Q: The target is exodeoxyribonuclease 7 small subunit from a Caldilineaceae bacterium.

Target sequence: MSKTEDVPQADLIADLTYEAALARLEELLNELETGDLPLDDALTRYEEGVMLAARCERLLEEAALRVRRWQGDEAPADFADWE

Starting minibinder: MSEEELMERVIELLRRLIEGLRAVEEAIERGEEPEEPMERFREVLRIAEESAKENEEAAEEIEREEASEQ

Structure prediction before any mutation:
């Protein structure tokens, strides 16, 4: 009975910036679109893609909250340059 | 469902996720409330997460069916 004990995948996603997570998500889409993957491998990449999208969602939510906190006196810089 | 149909569905869902993220990003960049595009993205994300749960069973059915036919 094998387990999915691949610890690095979760750690890698948790450390990604928004741009890096989105770039990897686009890469996964390209790999799936080639159609060269066995079904199991494709579904594993799909699951990673969903996790990356969830990471991106959290980062966008956090950035939106920071913009609201700064709107009292000065609005922060545009979202595109956050880290 | 066939393997090709399953692959097309997951590809489409990933594409819609990327498009949804870009729409939220654009709203935030303009300093606008991102509630509408975020809600749309979250709807797609929920669908994609449910599909991921169903995909393992669908893949096993496809492989079991192929083994019994061929």
């Amino acid at each position: 009975m094998s387990k999915t004990e691949d610890v690095p995948q979760a750690d890698l996603i948790a450390d990604l910036t928004y741009e890096a997570a989105l770039a990897r998500l686009e890469e996964l889409l390209n790999e799936l679109e080639t159609g060269d993957l066995p079904l199991d491998d494709a579904l594993t990449r799909y699951e990673e893609g969903v996790m990356l999208a969830a990471r991106c969602e959290r980062l966008l939510e956090e950035a939106a909250l920071r913009v609201r906190r700064w709107q009292g006196d000065e609005a922060p810089a545009d979202f595109a340059d956050w880290e | 469902m066939s393997e090709e149909e399953l692959m097309e569905r997951v590809i489409e869902l990933l594409r819609r996720l990327i498009e949804g993220l870009r729409a939220v990003e654009e709203a935030i960049e303009r300093g606008e409330e991102p509630e509408e595009p975020m809600e749309r993205f979250r709807e797609v994300l929920r669908i994609a997460e449910e599909s991921a749960k169903e995909n393992e069973e669908a893949a096993e059915e496809i492989e079991r069916e192929e083994a019994s036919e061929q």

A: All structures and binding effects discussed here are computed predictions rather than measurements.

Q: What does I11R+S51A do to the starting binder?

A: Predicted binding is essentially unchanged. Arginine keeps the isoleucine's contacts with target L32 and E33 and adds a hydrogen bond to the L32 backbone, while binder position 51 only grazes target Y46 either way. The starting design remains the running best.

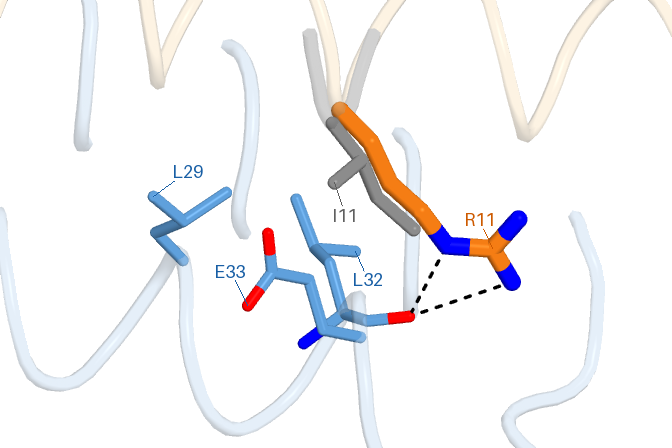
I11R beside target L29, L32 and E33, with the old side chain gray, the new one orange and target residues blue. Dashes in these pictures mark polar contacts in a single prediction; a bond that most other predictions lack is treated as absent in the text.

Q: How about F41R+L45F?

A: Predicted binding is greatly reduced. Binder F41 lies against target A53 and E57; arginine forms a salt bridge with E57 but leaves A53. F45 adds target V50 to the leucine's contact with A54, while binder M38 loses target L60. Lost nonpolar packing may outweigh the new charge pair, though neither edit is isolated.

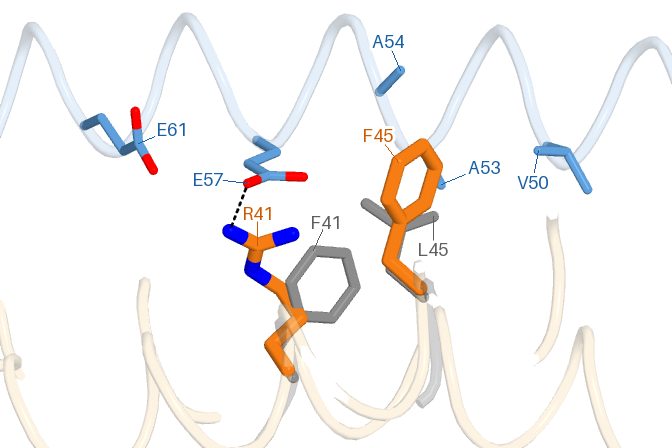
F41R+L45F with target V50, A53, A54, E57 and E61.

Q: What happens with E3R+E56R?

A: Predicted binding is improved, and this variant becomes the running best. Binder E56 sits near the like-charged target E47. Arginine instead forms salt bridges with target D40 and E47, hydrogen-bonds to T44 and rests against L43. Turning repulsion into attraction is the likely benefit, although E3R, which keeps its contact with target L39, may contribute.

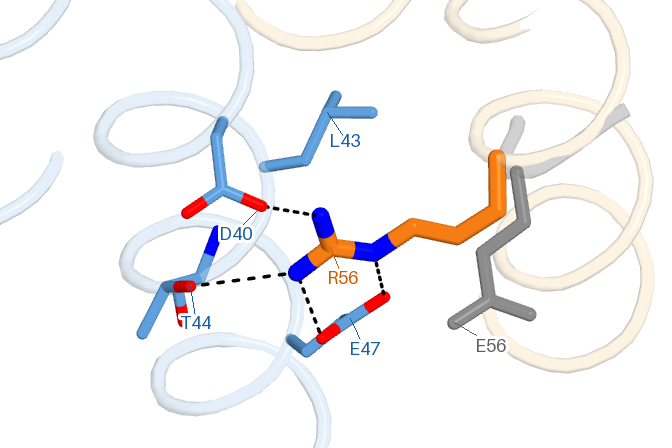
E56R with target D40, L43, T44 and E47.

Q: And L17F+F41M+R56F on that running best?

A: This variant has reduced predicted binding. F17 reaches beyond target A53 to L25 and C56, and M41 trades target A53 for L60. F56 merely brushes target L43, giving up the arginine's salt bridges and hydrogen bond, a loss that extra packing elsewhere apparently cannot offset.

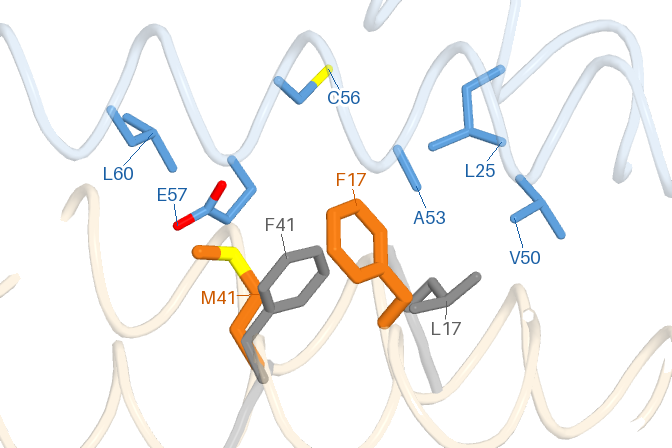
L17F+F41M with target L25, V50, A53, C56, E57 and L60.

Q: What comes of L14G+R56Q?

A: Predicted binding is reduced. Binder L14 nestles among target L29, L32, Y46 and G49, whereas glycine, with no side chain, hardly reaches L29. Q56 makes no lasting target contact. Either the vacated hydrophobic space or the missing salt bridges could be responsible.

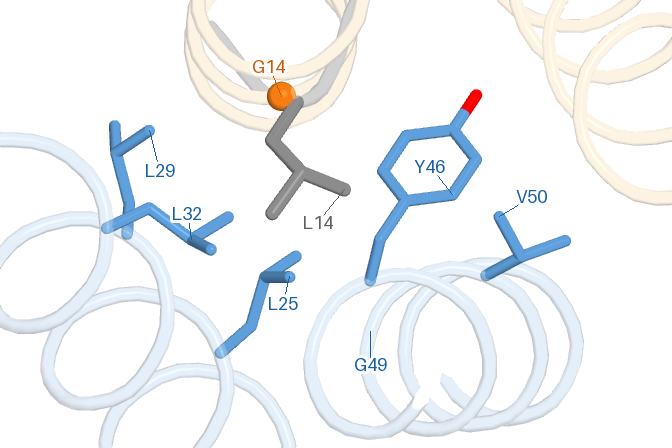
L14G with target L25, L29, L32, Y46, G49 and V50.

Q: How does L13Q+N55E+R56Q fare?

A: Here too, predicted binding is reduced. Q13 stays against target Y46 and adds a hydrogen bond, and position 55 shifts from target L43 to Y46. Q56 only skims target L43 and E47. Removing a positive charge and adding a negative one probably suits this acidic stretch of the target poorly.

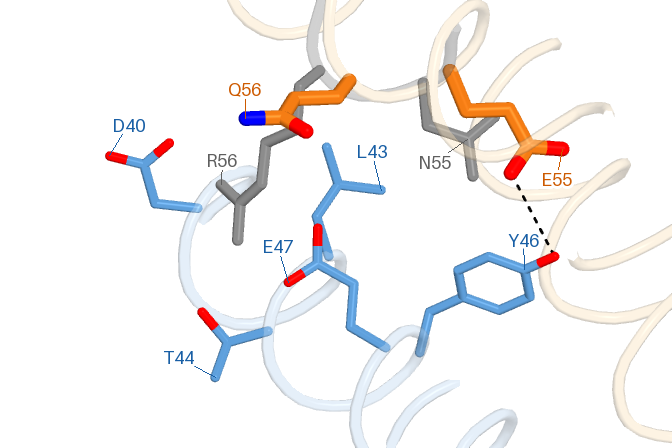
N55E+R56Q with target D40, L43, T44, Y46 and E47.

Q: What about L17M+P34L+F41G?

A: Predicted binding is about unchanged, so these edits are not kept. Glycine gives up most of the phenylalanine's contact with target A53 and E57. Meanwhile M17 adds target V50 to A53, and L34 meets target A64 more fully than proline does. These gains may compensate; in this combination, at least, the ring at 41 is dispensable.

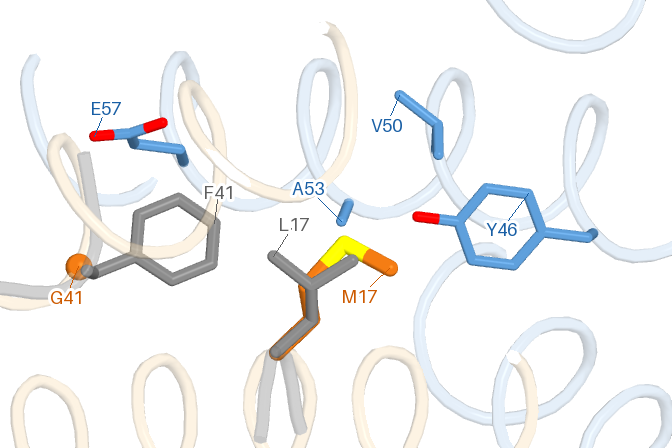
L17M+F41G with target Y46, V50, A53 and E57.

Q: And I11R+A48S+E60P?

A: It leaves predicted binding effectively unchanged. R11 again adds a hydrogen bond to the backbone of target L32. S48 retains the backbone hydrogen bond to target Y46 and gains V50, while binder position 60 has no steady target contact before or after. The running best stays as it is.

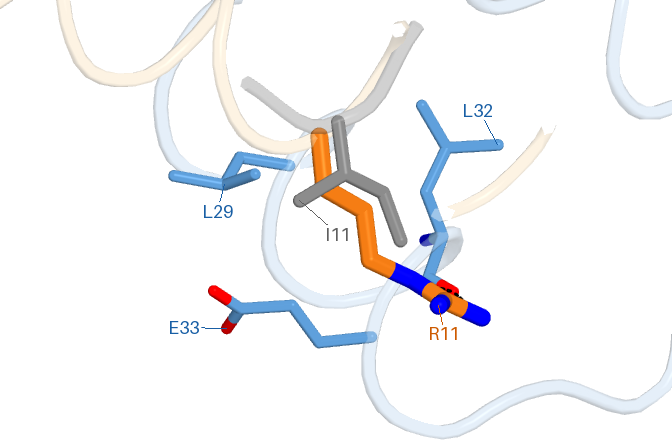
I11R with target L29, L32 and E33.

Q: What does L6M+M38L+L45V do?

A: Predicted binding is reduced. M6 extends from target L39 to L43, but L38 loosens the methionine's contact with target L60 and E61, and V45 scarcely reaches target A54, where leucine rests. Shorter side chains on the binder's second helix plausibly leave gaps.

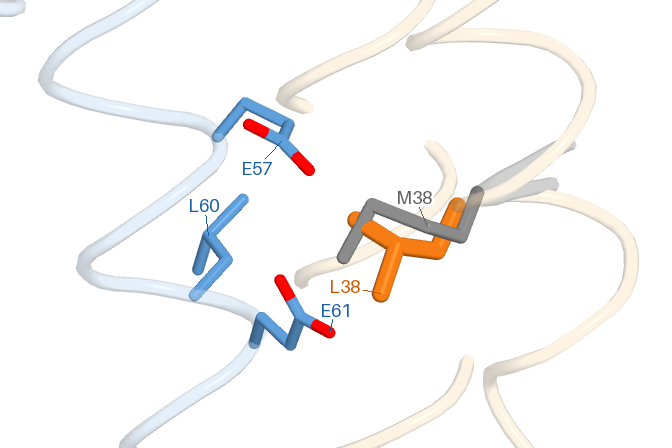
M38L with target E57, L60 and E61.

Q: How about L13D+A52S+I62R?

A: The result is reduced predicted binding. D13 stays on target Y46 and hydrogen-bonds to it, and S52 engages that ring more than alanine does. R62 loses the isoleucine's contact with target L39. That loss, or the cost of drawing a charged aspartate out of water, could explain the outcome.

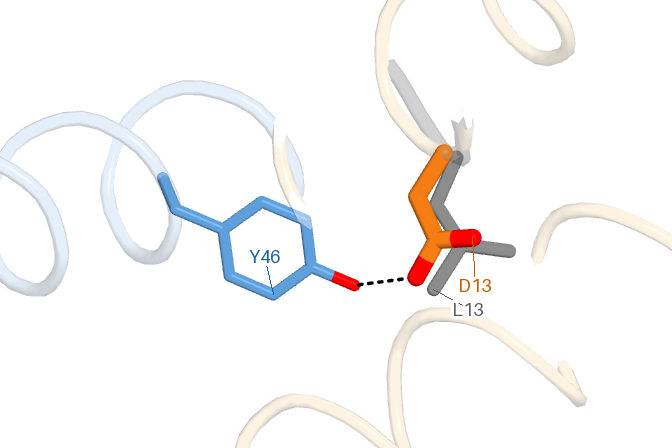
L13D with target Y46.

Q: What happens with E26G+L45Y+A52V?

A: Predicted binding is improved, and these edits join E3R+E56R in the running best. Y45 covers target V50 as well as the leucine's partner A54. V52 settles against target E47, which alanine only grazes. Binder position 26 has no steady target contact either way. Fuller packing is a reasonable explanation, but tyrosine cannot take sole credit: phenylalanine reaches the same residues in F41R+L45F, which fares poorly.

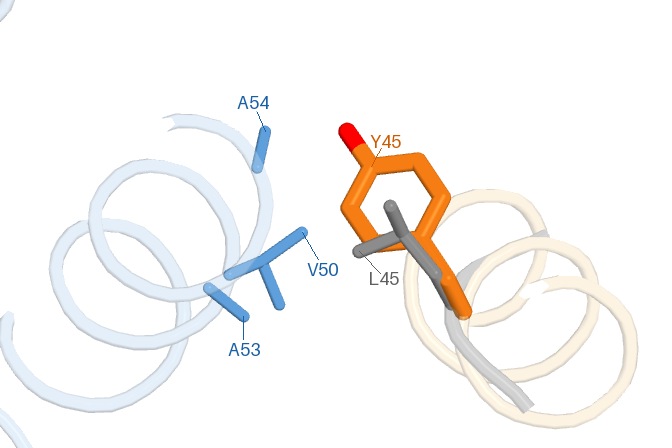
L45Y with target V50, A53 and A54.

Q: From there, what does R15K+S51K do?

A: Predicted binding is virtually unchanged, and neither edit is carried forward. Like arginine, K15 lies along target L29 and forms a salt bridge with target E33, suggesting that either positive side chain serves. Position 51 still has only glancing contact with target Y46.

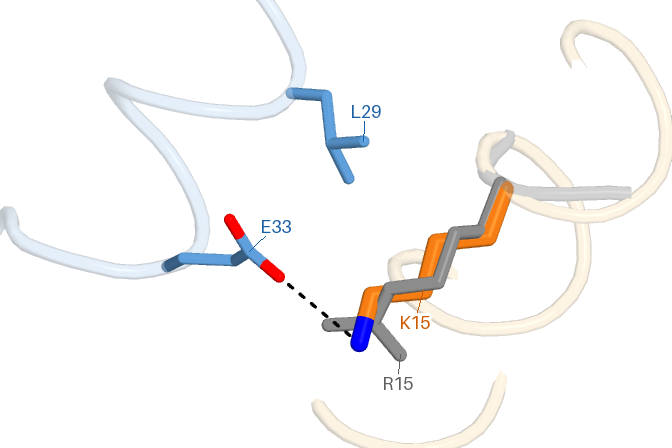
R15K with target L29 and E33.

Q: And I18L+L21A+A48S?

A: With these, predicted binding is roughly unchanged, so the running best holds. L18 keeps target L25 and E26 but swaps L29 for L22. A21 loses the leucine's contacts with target A53, C56 and E57, while its backbone hydrogen-bonds to target Y18. S48 preserves the backbone bond to target Y46. New packing nearby, including binder F41 against target C56, may offset the smaller side chain.

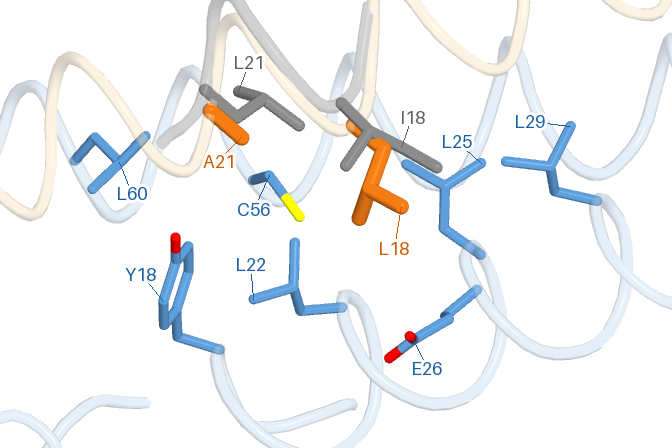
I18L+L21A with target Y18, L22, L25, E26, L29, C56 and L60.

Q: What comes of G31V+N55R+E63N?

A: Predicted binding is sharply reduced. V31, in the binder's loop, gains contact with target Q71, and N63 gains faint contact with target L39 and D40. R55 largely loses the asparagine's contact with target L43, and binder R56 loses its hydrogen bond to target T44. These modest shifts do not explain so large a drop, though valine might strain a loop suited to glycine.

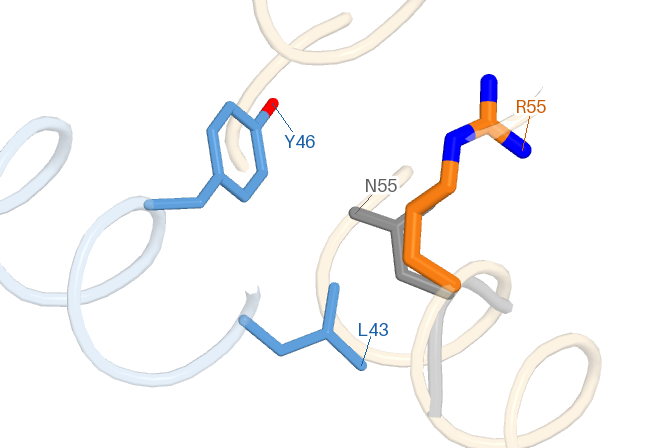
N55R with target L43 and Y46.

Q: How does L13Q+L21E+A48K fare?

A: Its predicted binding is greatly reduced. Q13 adds a hydrogen bond to target Y46, and K48 keeps the backbone bond to it. E21 retains target C56 but loses A53 and E57. Since a variant with alanine at 21 is tolerated, a negative charge in largely nonpolar surroundings seems a likelier problem than lost packing, although the other edits may share the blame.

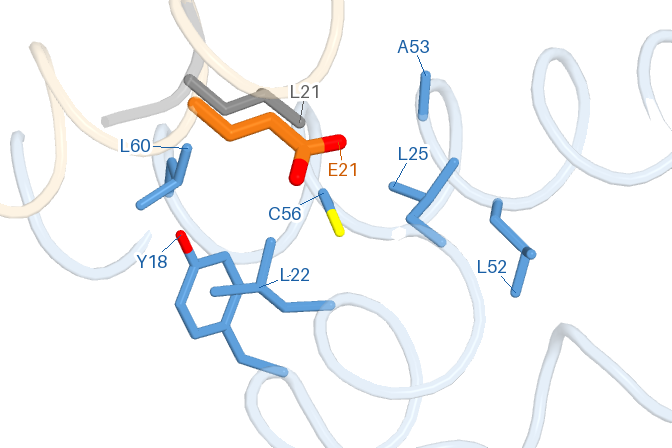
L21E with target Y18, L22, L25, L52, A53, C56 and L60.

Q: What about L14W+R56K?

A: Predicted binding is reduced by a wide margin. Tryptophan keeps the leucine's partners, adds target L25, L28, L32 and R45, and hydrogen-bonds to the L25 backbone, while binder L13 loses target Y46. K56 retains target L43 and the E47 salt bridge but loses D40 and T44. The bulky ring may crowd its site despite the added contacts, and lysine lacks arginine's broad hydrogen-bonding tip.

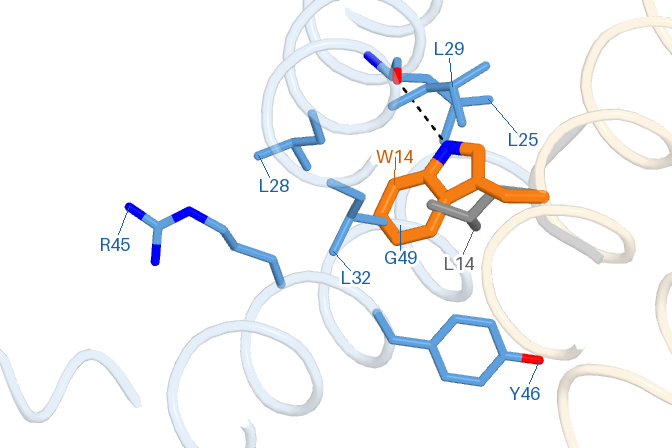
L14W with target L25, L28, L29, L32, R45, Y46 and G49.

Q: And L13E+E25D+M38E?

A: This combination shows strongly reduced predicted binding. E13 replaces packing against target Y46 with a hydrogen bond. The shorter D25 touches target Y18 and L60 but loses the glutamate's hydrogen bond to Y18. E38 leaves the methionine's partners, target E57 and E61, plausibly through charge repulsion, and binder R42 loses its salt bridge to target E57.

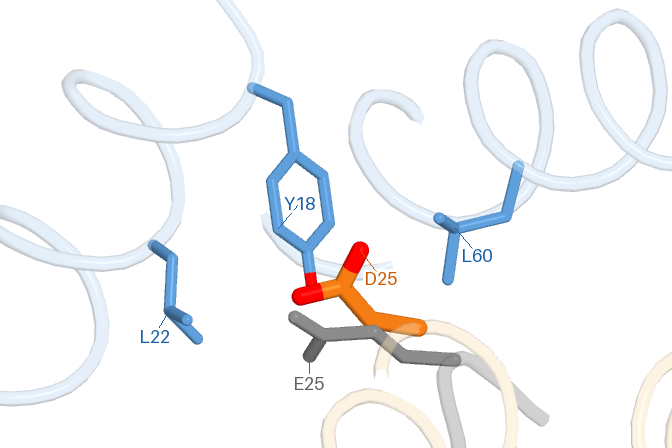
E25D with target Y18, L22 and L60.

Q: What does L14H+R42N+A59T do?

A: Predicted binding is greatly reduced, and the binder sits differently on the target. Position 14 moves from target L29, Y46 and G49 to Y18, L22, C56 and L60. N42 lacks the arginine's salt bridges to target E57 and E61, and T59 loses the alanine's contact with target L39. Changing a hydrophobic anchor and a charged one together may undermine the original arrangement.

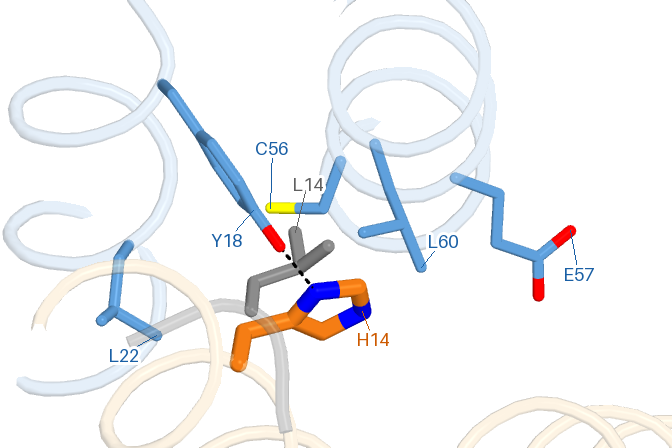
L14H with target Y18, L22, C56, E57 and L60, the old binder overlaid on the new pose.

Q: How about L17V+I28V?

A: Predicted binding is nearly unchanged, and the running best stays. V17 has only slight contact with target L25 and with A53, the leucine's partner. V28 keeps target A64 and exchanges L60 for A63, while binder E25 picks up target L60. Both positions appear to tolerate a smaller hydrophobic side chain.

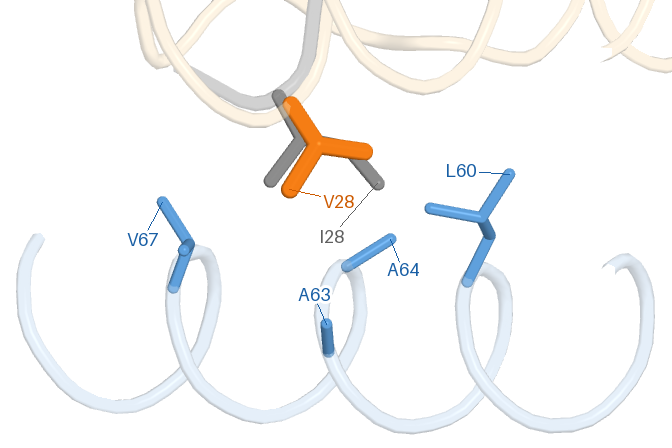
I28V with target L60, A63, A64 and V67.

Q: Which design is best overall?

A: It is the one carrying E3R+E26G+L45Y+A52V+E56R. Its predicted binding is greatly improved over the start, and its interface is modelled with confidence.

Final sequence: MSREELMERVIELLRRLIEGLRAVEGAIERGEEPEEPMERFREVYRIAEESVKENREAAEEIEREEASEQ

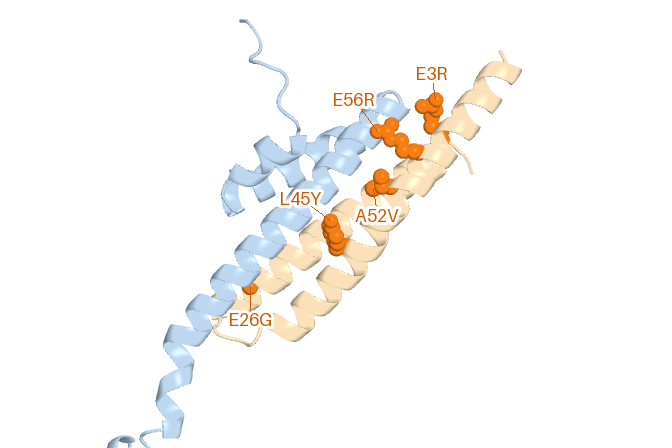
The whole final complex, with the target pale blue, the binder pale orange and side chains that differ from the start as orange spheres.

Q: What does this target want from a binder?

A: The predictions favor a hydrophobic face bordered by positive charges, although every variant combines edits, so preferences at single positions are inferences.

On the binder's first helix, they favor leucine at 14 among target L29, Y46 and G49, with nonpolar V10 and L13 against Y46. Binder positions 17, 18, 21 and 28 continue that face and tolerate some changes in nonpolar size or shape. Along its edge, arginine or lysine at 15 pairs with target E33, binder R22 pairs with target E26, and binder E25 hydrogen-bonds to target Y18. In the loop, binder E33 pairs with target R68.

On the second helix, they favor arginine at 56 for target D40 and E47, and at 42 for target E57 and E61. Binder M38, Y45 and V52 supply packing alongside, as does F41, which appears replaceable when other contacts compensate.

The predictions disfavor variants with acidic residues at binder positions 21, 38 or 56, polar replacements at 13, charged ones at 55, or glycine, histidine or tryptophan at 14. Every variant that replaces R56 also has reduced predicted binding. Added contacts or hydrogen bonds are not enough in themselves: the favored side chains suit their site in both size and charge.